# Side-chain changes in a minibinder against a bacterial PIN domain-containing protein

The starting design was a 64-residue minibinder, modelled with its second and third helices lying against a bacterial PIN domain-containing protein. All structures and binding effects described here were computed rather than measured.

Target sequence: MKLLLDTHTFLWWTGASERLSERVDSLLADPSNELILSVARVWEMQIKLQLGKLNLELPLRELIETQQQTNNMQLLPIQVTHVWALENLPIAHKDPFDRILIAQATVEQHPLLSIDAIFDAYPVNRVW

Starting design: MSPDARALLRFLRRYHPGIMEYFQRIDKPRIHAALVSQARHQGARRGINVDDDTIRAVLREPVQ

Computed backbone of the complex, before any changes:
Amino acid sequence: MKLLLDTHTFLWWTGASERLSERVDSLLADPSNELILSVARVWEMQIKLQLGKLNLELPLRELIETQQQTNNMQLLPIQVTHVWALENLPIAHKDPFDRILIAQATVEQHPLLSIDAIFDAYPVNRVW
Amino acid sequence: MSPDARALLRFLRRYHPGIMEYFQRIDKPRIHAALVSQARHQGARRGINVDDDTIRAVLREPVQ
């Protein structure tokens, strides 16, 4: 399966796997699954790092490259089809990084590995 | 090698050979520390608790 990672899922997989649910941990450990991280989440993490609202023990670029090398993690770029899909989302959720992730999960039809139940308000397959 | 070290080696070979491969390929101490930390967290999740020096020794074993 192709598994789309939320920011916390990615960070916990790399450094705090005890915080993952048993289901998500099993999915991530299965080498037949493909791990996918949205570029929008990388962008969000870069902003938080610059604002001092996120701290990492490894620079973000090296953290991403390490996961690409160790787990063959793929980056999902933002495509214009993802942007068009925003038209179908209710306006109630205002975080643009969450909104584009929802749009990507919907268009690509990937399970979204996220602890955040707010995603259940949308037509995404949230797994935790 | 201790029983916990052998368990970690078996686990990494089966589920995370890429951590071992990258550790052996790259010569950057900060990346090594991050891979050790990831192996520690993954092992601890499965009840395998070993110190970082033991983890480094395990990560240098043949991948297969």
């Amino acid at each position: 399966m192709k598994l789309l990672l939320d920011t916390h899922t990615f960070l916990w997989w790399t450094g705090a796997s005890e915080r993952l649910s048993e289901r998500v941990d099993s999915l991530l450990a299965d080498p037949s699954n493909e791990l996918i991280l949205s570029v929008a989440r990388v962008w969000e993490m870069q902003i938080k790092l610059q604002l001092g609202k996120l701290n990492l023990e490894l620079p973000l670029r090296e953290l991403i490259e390490t996961q690409q090398q160790t787990n063959n993690m793929q980056l999902l770029p933002i495509q214009v089809t993802h942007v068009w899909a925003l038209e179908n989302l209710p306006i109630a959720h205002k975080d643009p990084f969450d909104r584009i992730l929802i749009a990507q999960a919907t268009v690509e039809q990937h399970p979204l590995l996220s602890i955040d139940a707010i995603f259940d308000a949308y037509p995404v397959n949230r797994v935790w | 090698m201790s029983p916990d070290a052998r368990a970690l080696l078996r686990f990494l070979r089966r589920y995370h050979p890429g951590i071992m491969e990258y550790f052996q390929r790259i010569d950057k101490p900060r990346i090594h520390a991050a891979l050790v930390s990831q192996a520690r967290h993954q092992g601890a999740r499965r009840g395998i608790n070993v110190d970082d020096d033991t983890i480094r020794a395990v990560l240098r074993e043949p991948v297969q």

On binder helix 2, I19, Y22 and R25 faced the target helix bearing T66, Q69 and T70. On helix 3, R30 paired with target E62, Q38 reached target T14 and Q67, H41 met the target backbone around G15, and R45 and R46 formed salt bridges with target D25. Each change was made to the baseline, meaning the best design up to that point, and judged against it.

## Q38Y

Q38Y was predicted to weaken binding greatly and was discarded. The glutamine had rested against target T14 and hydrogen-bonded to target Q67. The tyrosine design could not be placed reliably on the target, so its contacts offered no explanation.

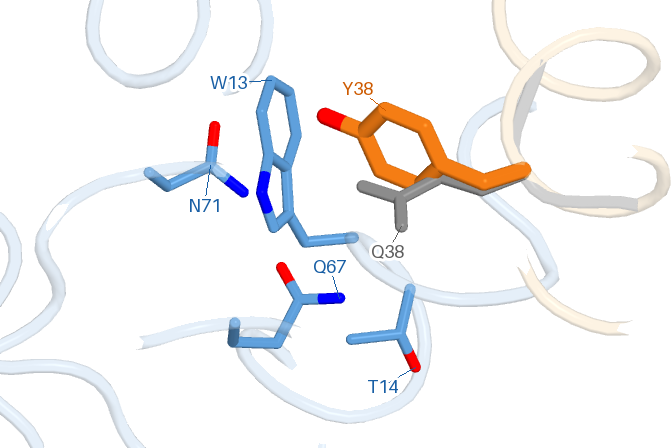
Q38Y overlaid on the earlier design's pose, with the old side chain gray, the new one orange and target W13, T14, Q67 and N71 blue. The close-ups each come from a single predicted structure, whose polar contacts are dashed; the text goes by what most predictions agree on, which may be fewer bonds.

## A34H

A34H outperformed the starting design in silico and became the baseline. Alanine at this helix 3 position had touched only target L58, whereas histidine also reached target T14. The larger ring probably filled space that a methyl group left open. Elsewhere, binder R45 gained a salt bridge with target E22.

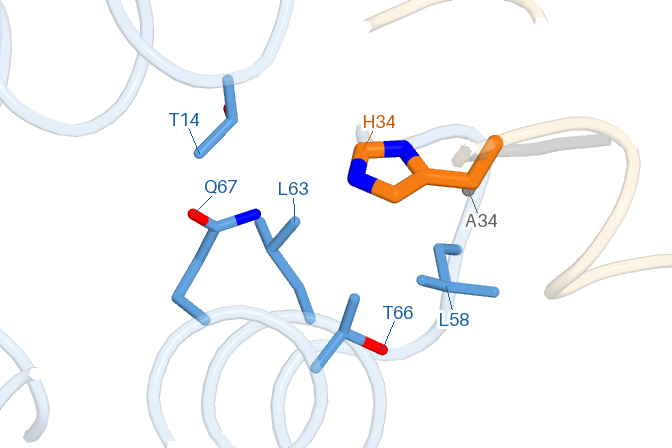
A34H with target T14, L58, L63, T66 and Q67.

## Q42M

Q42M was predicted to strengthen binding and joined A34H in the baseline. The glutamine, on helix 3, had lain against target W13. Methionine gave up that contact, and its backbone hydrogen-bonded to target S17, a bond previously made by binder H41. Binder Q38 gained a hydrogen bond to the backbone of target W13, while binder H16 and H41 picked up contacts with target A29 and A16, respectively. The benefit may therefore have come from a resettling of the interface more than from the methionine side chain itself.

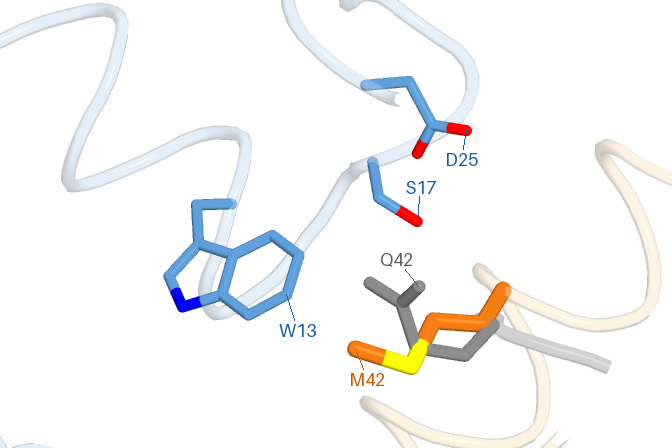
Q42M with target W13, S17 and D25.

## Y15H

Y15H left predicted binding essentially unchanged and was not kept. Both rings, projecting from helix 1, leaned on target A29, and histidine added a hydrogen bond to that residue's backbone. The new bond may only have repaid the cost of displacing water.

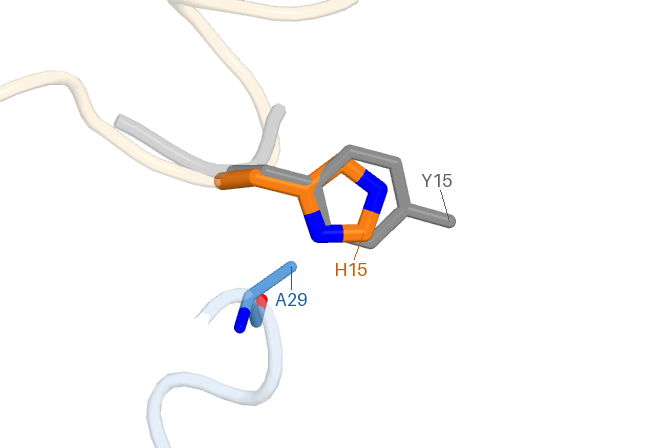
Y15H beside target A29.

## Y22M

Y22M underperformed badly in silico and was dropped. Methionine touched the same target residues as the helix 2 tyrosine, T66, Q69 and T70, and binder H41 regained its backbone bond to target S17. The contacts alone did not explain the loss, although a flat, rigid ring may cover this surface better than a flexible chain.

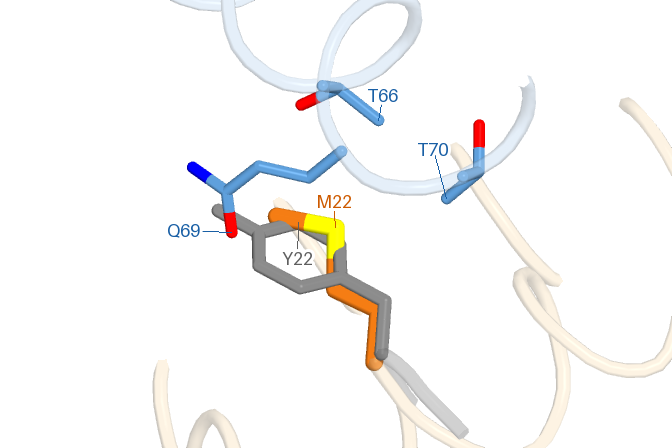
Y22M with target T66, Q69 and T70.

## L35T

L35T was predicted to weaken binding sharply, so the baseline stood. The helix 3 leucine had only grazed target T66 and T70, and no dependable binding arrangement emerged for threonine. Leucine may support the binder's own fold, a role less suited to a small, polar, beta-branched residue.

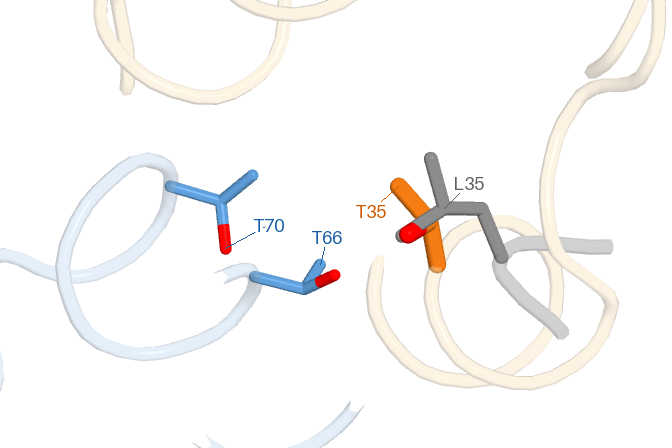
L35T near target T66 and T70.

## H41K

H41K underperformed the baseline in silico and was set aside. Histidine had fitted against target G15, A16 and E18, hydrogen-bonding to E18 and the G15 backbone. Lysine kept only the G15 interactions and, despite its charge, formed no salt bridge with E18. Binder Q38 also lost its hold on target T14 and Q67, suggesting that the ring helped seat this part of helix 3.

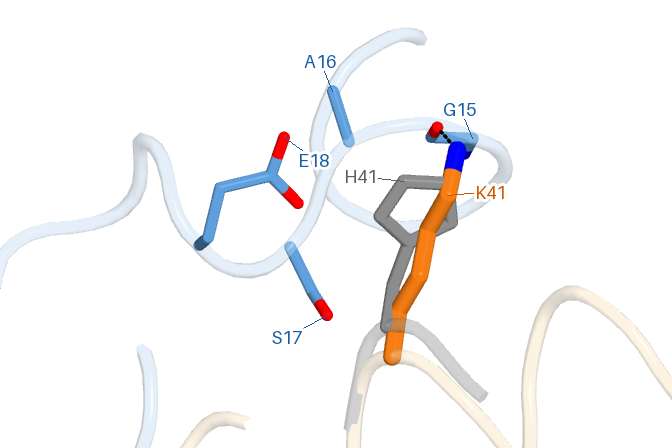
H41K with target G15, A16, S17 and E18.

## I31F

I31F was predicted to weaken binding substantially and was rejected. Isoleucine, early in helix 3, had made only glancing contact with target L58, E62 and T66. Phenylalanine pressed against the acidic target residues E62 and E65. Binder H34 gained contact with target T66, and binder R45 lost its bond to the backbone of target S21, so the bulky ring may have nudged the helix out of position.

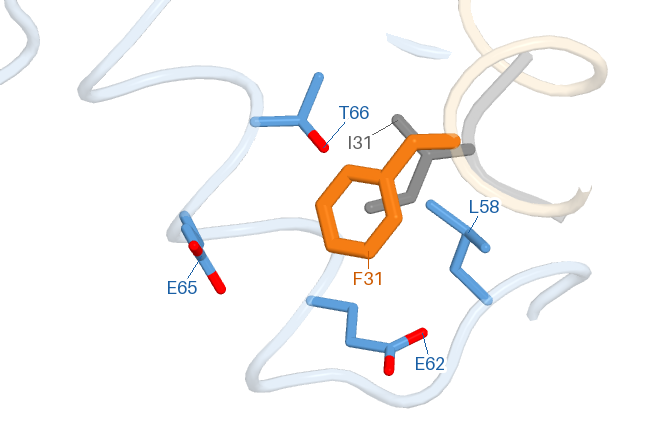
I31F with target L58, E62, E65 and T66.

## I31L

I31L underperformed in silico and was not retained. Leucine made fuller contact with target L58 and E62 than isoleucine had, so lost contacts could not account for the result. Because the two residues are the same size, the difference probably lay in how their branching fitted the site.

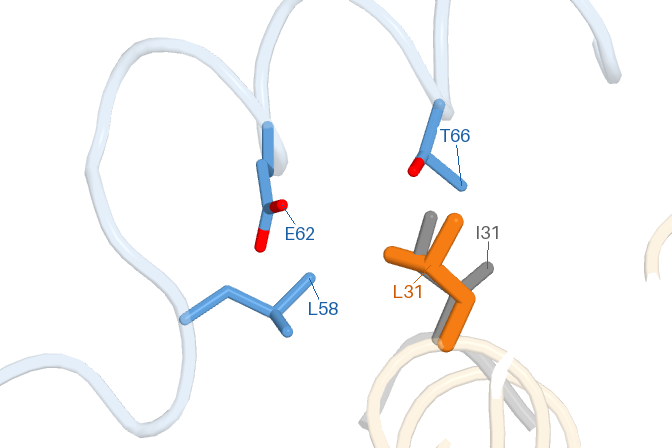
I31L with target L58, E62 and T66.

## K28R

K28R performed about as well as the baseline in silico and was not adopted. Lysine, in the loop before helix 3, had scarcely reached target E62, whereas arginine formed a salt bridge with it. The extra pairing may have added little because binder R30 already engaged that glutamate.

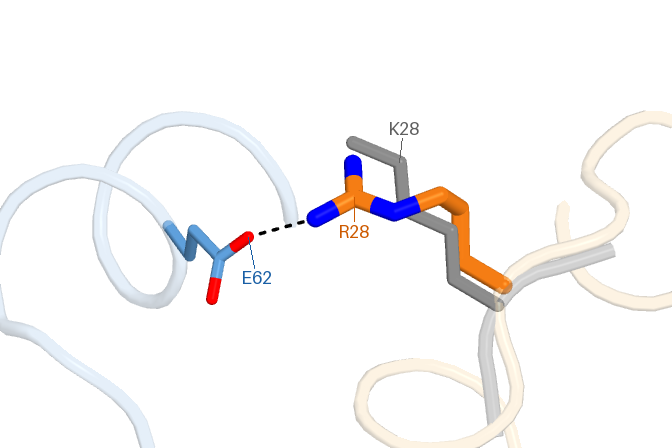
K28R beside target E62.

## Q38Y on the A34H+Q42M baseline

Q38Y was predicted to weaken binding greatly in this background too, and was again discarded. Tyrosine hydrogen-bonded to target W13, Q67 and N71 and lay against W13, T14 and Q67, a broader footprint than that of glutamine. However, binder H41 no longer nestled against target A16 and E18, and binder Y15 left target A29. Accommodating the ring apparently disturbed the fit elsewhere.

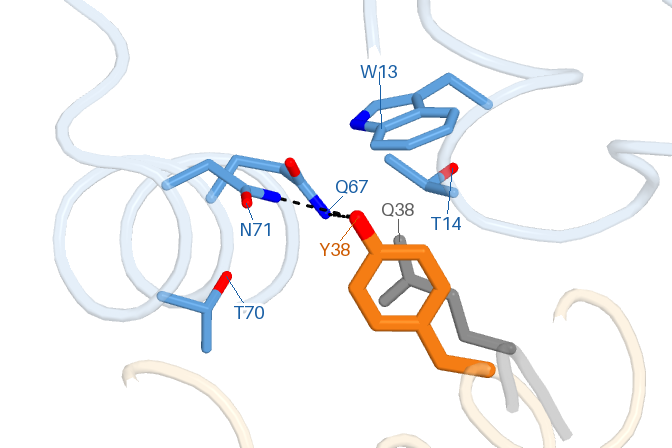
Q38Y with target W13, T14, Q67, T70 and N71.

## I31A

I31A underperformed in silico, leaving the baseline in place. Of isoleucine's light contacts, alanine kept only the one with target L58. Binder R30 lost contact with that leucine, while binder L35 settled against target T66. With smaller, larger and differently branched replacements all disfavored, isoleucine seemed to act as a well-shaped spacer.

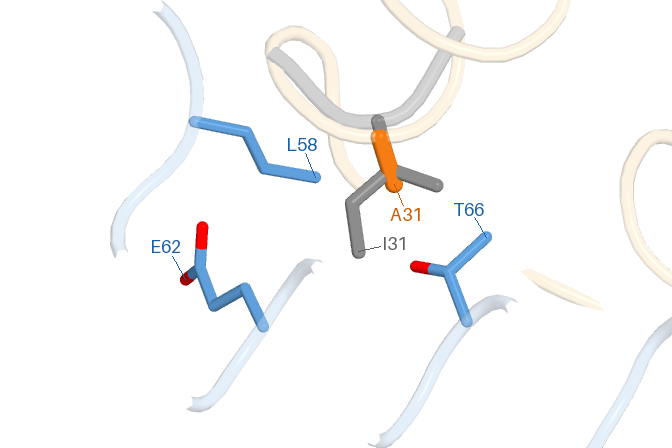
I31A with target L58, E62 and T66.

## R45L

R45L was predicted to weaken binding severely and was dropped. From helix 3, arginine had hydrogen-bonded to the backbone of target S17, E18, L20 and S21 and formed a salt bridge with target D25. Leucine merely rested against D25, and binder H41 lost its hydrogen bonds to target G15 and E18. A site lined with backbone oxygens and a carboxylate appeared to need the charge and hydrogen-bond donors of arginine.

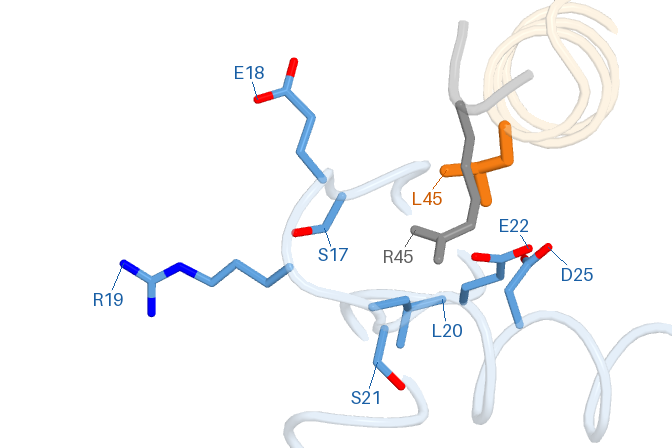
R45L with target S17 through E22 and D25.

## Q38N

Q38N underperformed the baseline in silico and was not kept. Asparagine still touched target T14 but lacked glutamine's hydrogen bonds to target Q67 and the W13 backbone. Binder M42 also lost its backbone bond to target S17. The same amide on a chain one carbon shorter probably could not span the site.

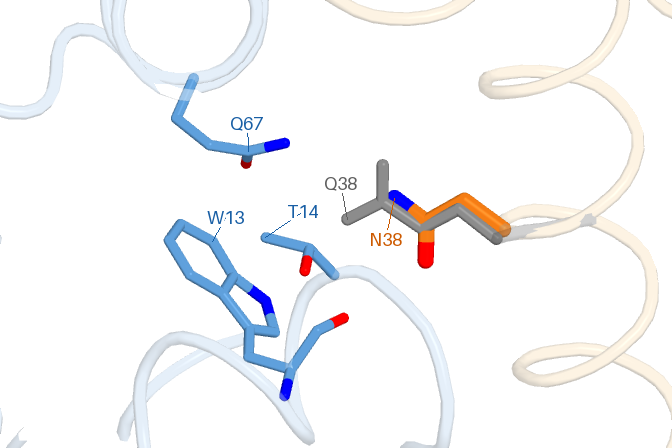
Q38N with target W13, T14 and Q67.

## H41E

H41E underperformed by a wide margin in silico and was rejected. Glutamate stayed against target G15 and found hydrogen bonds to the backbone of target A16 and S17, but it placed a negative charge near target E18, which histidine had bonded to. Repulsion plausibly outweighed the new bonds, and binder Q38, M42 and R45 also lost contacts.

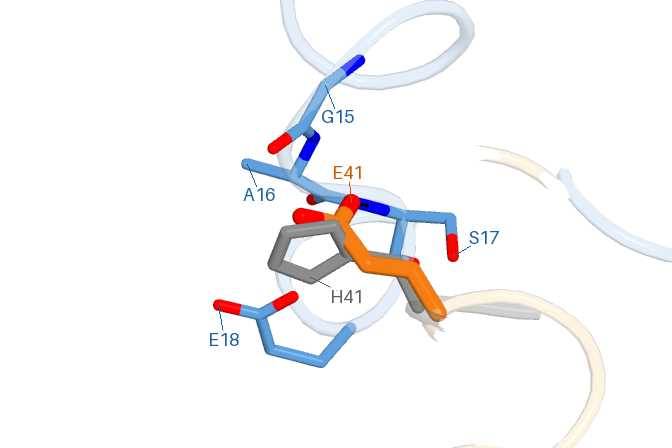
H41E with target G15, A16, S17 and E18.

## Y22L

Y22L was predicted to weaken binding and was set aside. Like methionine, leucine preserved tyrosine's contacts with target T66, Q69 and T70, leaving the loss without a direct explanation. Together, these designs suggested that hydrophobic character alone could not replace the broad tyrosine ring.

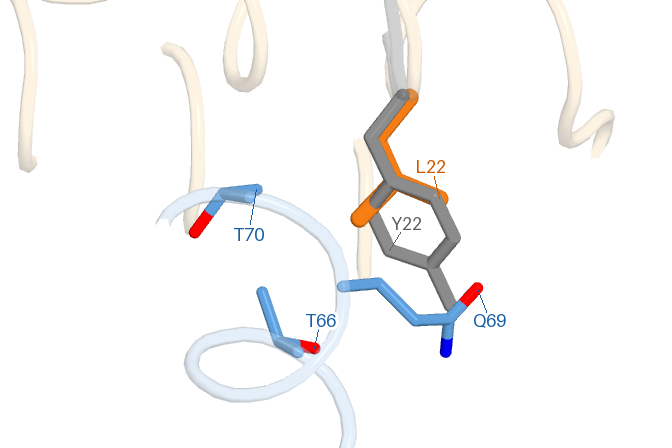
Y22L with target T66, Q69 and T70.

## K28Q

K28Q made no appreciable difference to predicted binding, and lysine was retained. Glutamine, like lysine, only brushed target E62. Since neither removing the charge nor forming a salt bridge mattered much, this loop position appeared to contribute little.

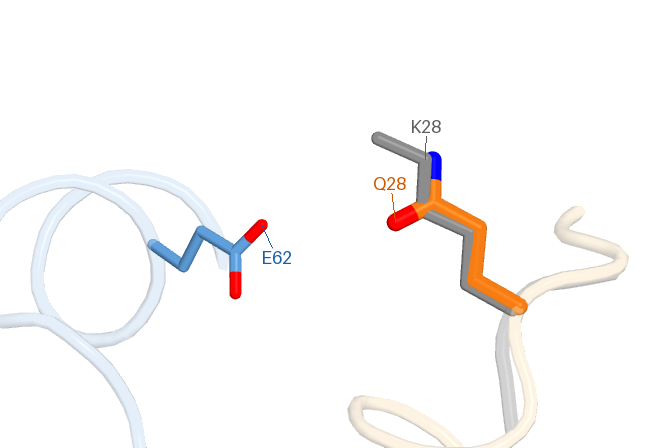
K28Q beside target E62.

## Q38G

Q38G underperformed in silico and was not carried forward. Glycine made no stable contact with the target, forfeiting glutamine's links to W13, T14 and Q67. Binder H16 exchanged its contact with target A29 for a hydrogen bond to target N71. The missing side chain probably explained the loss, perhaps along with glycine's tendency to loosen helices.

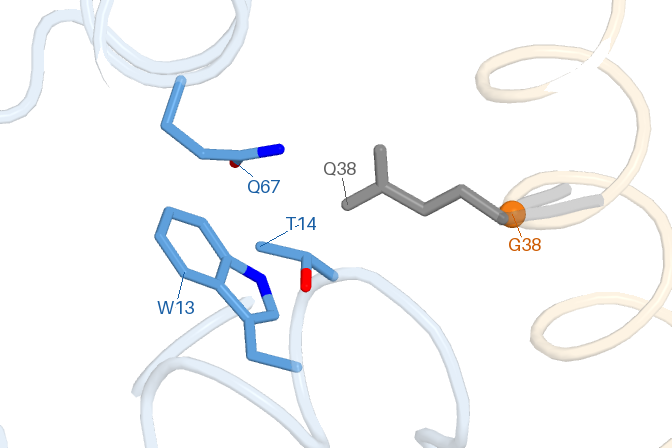
Q38G with target W13, T14 and Q67.

## Q38L

Q38L was predicted to weaken binding markedly and was discarded. Leucine touched target T14 but could not hydrogen-bond to target W13 or Q67. As with tyrosine, binder H41 lost its packing against target A16 and E18. A bulky, ill-fitting side chain in this polar site seemed more costly than a short or absent one.

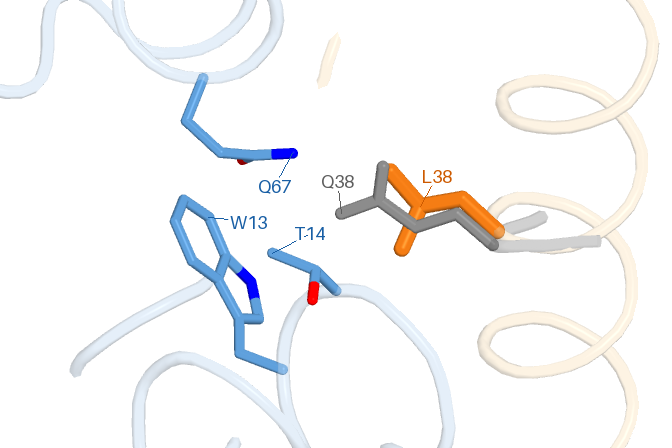
Q38L with target W13, T14 and Q67.

## A34H+Q42M

The best design overall was A34H+Q42M, which far outperformed the starting design in silico and had a confidently predicted interface.

Final design: MSPDARALLRFLRRYHPGIMEYFQRIDKPRIHAHLVSQARHMGARRGINVDDDTIRAVLREPVQ

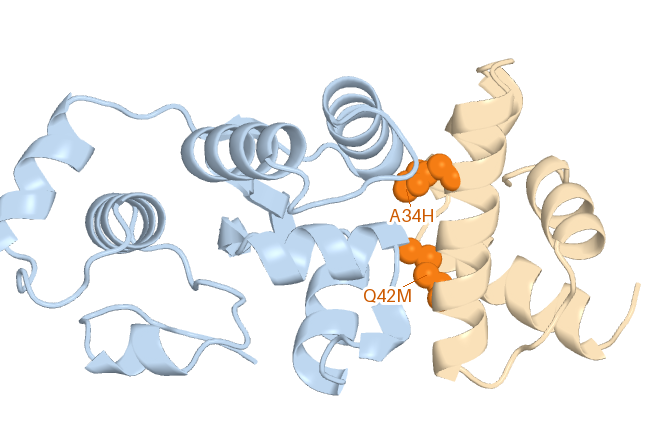
The whole final complex, with the target pale blue, the binder pale orange and the side chains changed by A34H+Q42M as orange spheres.

## What the target wants from a binder

The predictions favored a helix 3 that met the target with precisely placed polar groups: binder Q38 spanning target Q67 and the W13 backbone, binder H41 against target G15, A16 and E18, and binder R45 linking target D25 to the nearby backbone. Histidine was preferred to alanine at binder position 34, where it reached target T14 and L58, and methionine to glutamine at 42. On helix 2, tyrosine at 22 best suited the target surface formed by T66, Q69 and T70. Binder I31 and L35 were worth preserving despite their light contacts, whereas positions 15 and 28 tolerated the changes tried.

The predictions disfavored negative charge near target E18, nonpolar replacements for binder Q38 or R45, aliphatic substitutes for binder Y22, and altered size or shape at binder positions 31, 38 and 41. Added contacts did not reliably improve predicted binding, particularly when they came at the expense of existing ones.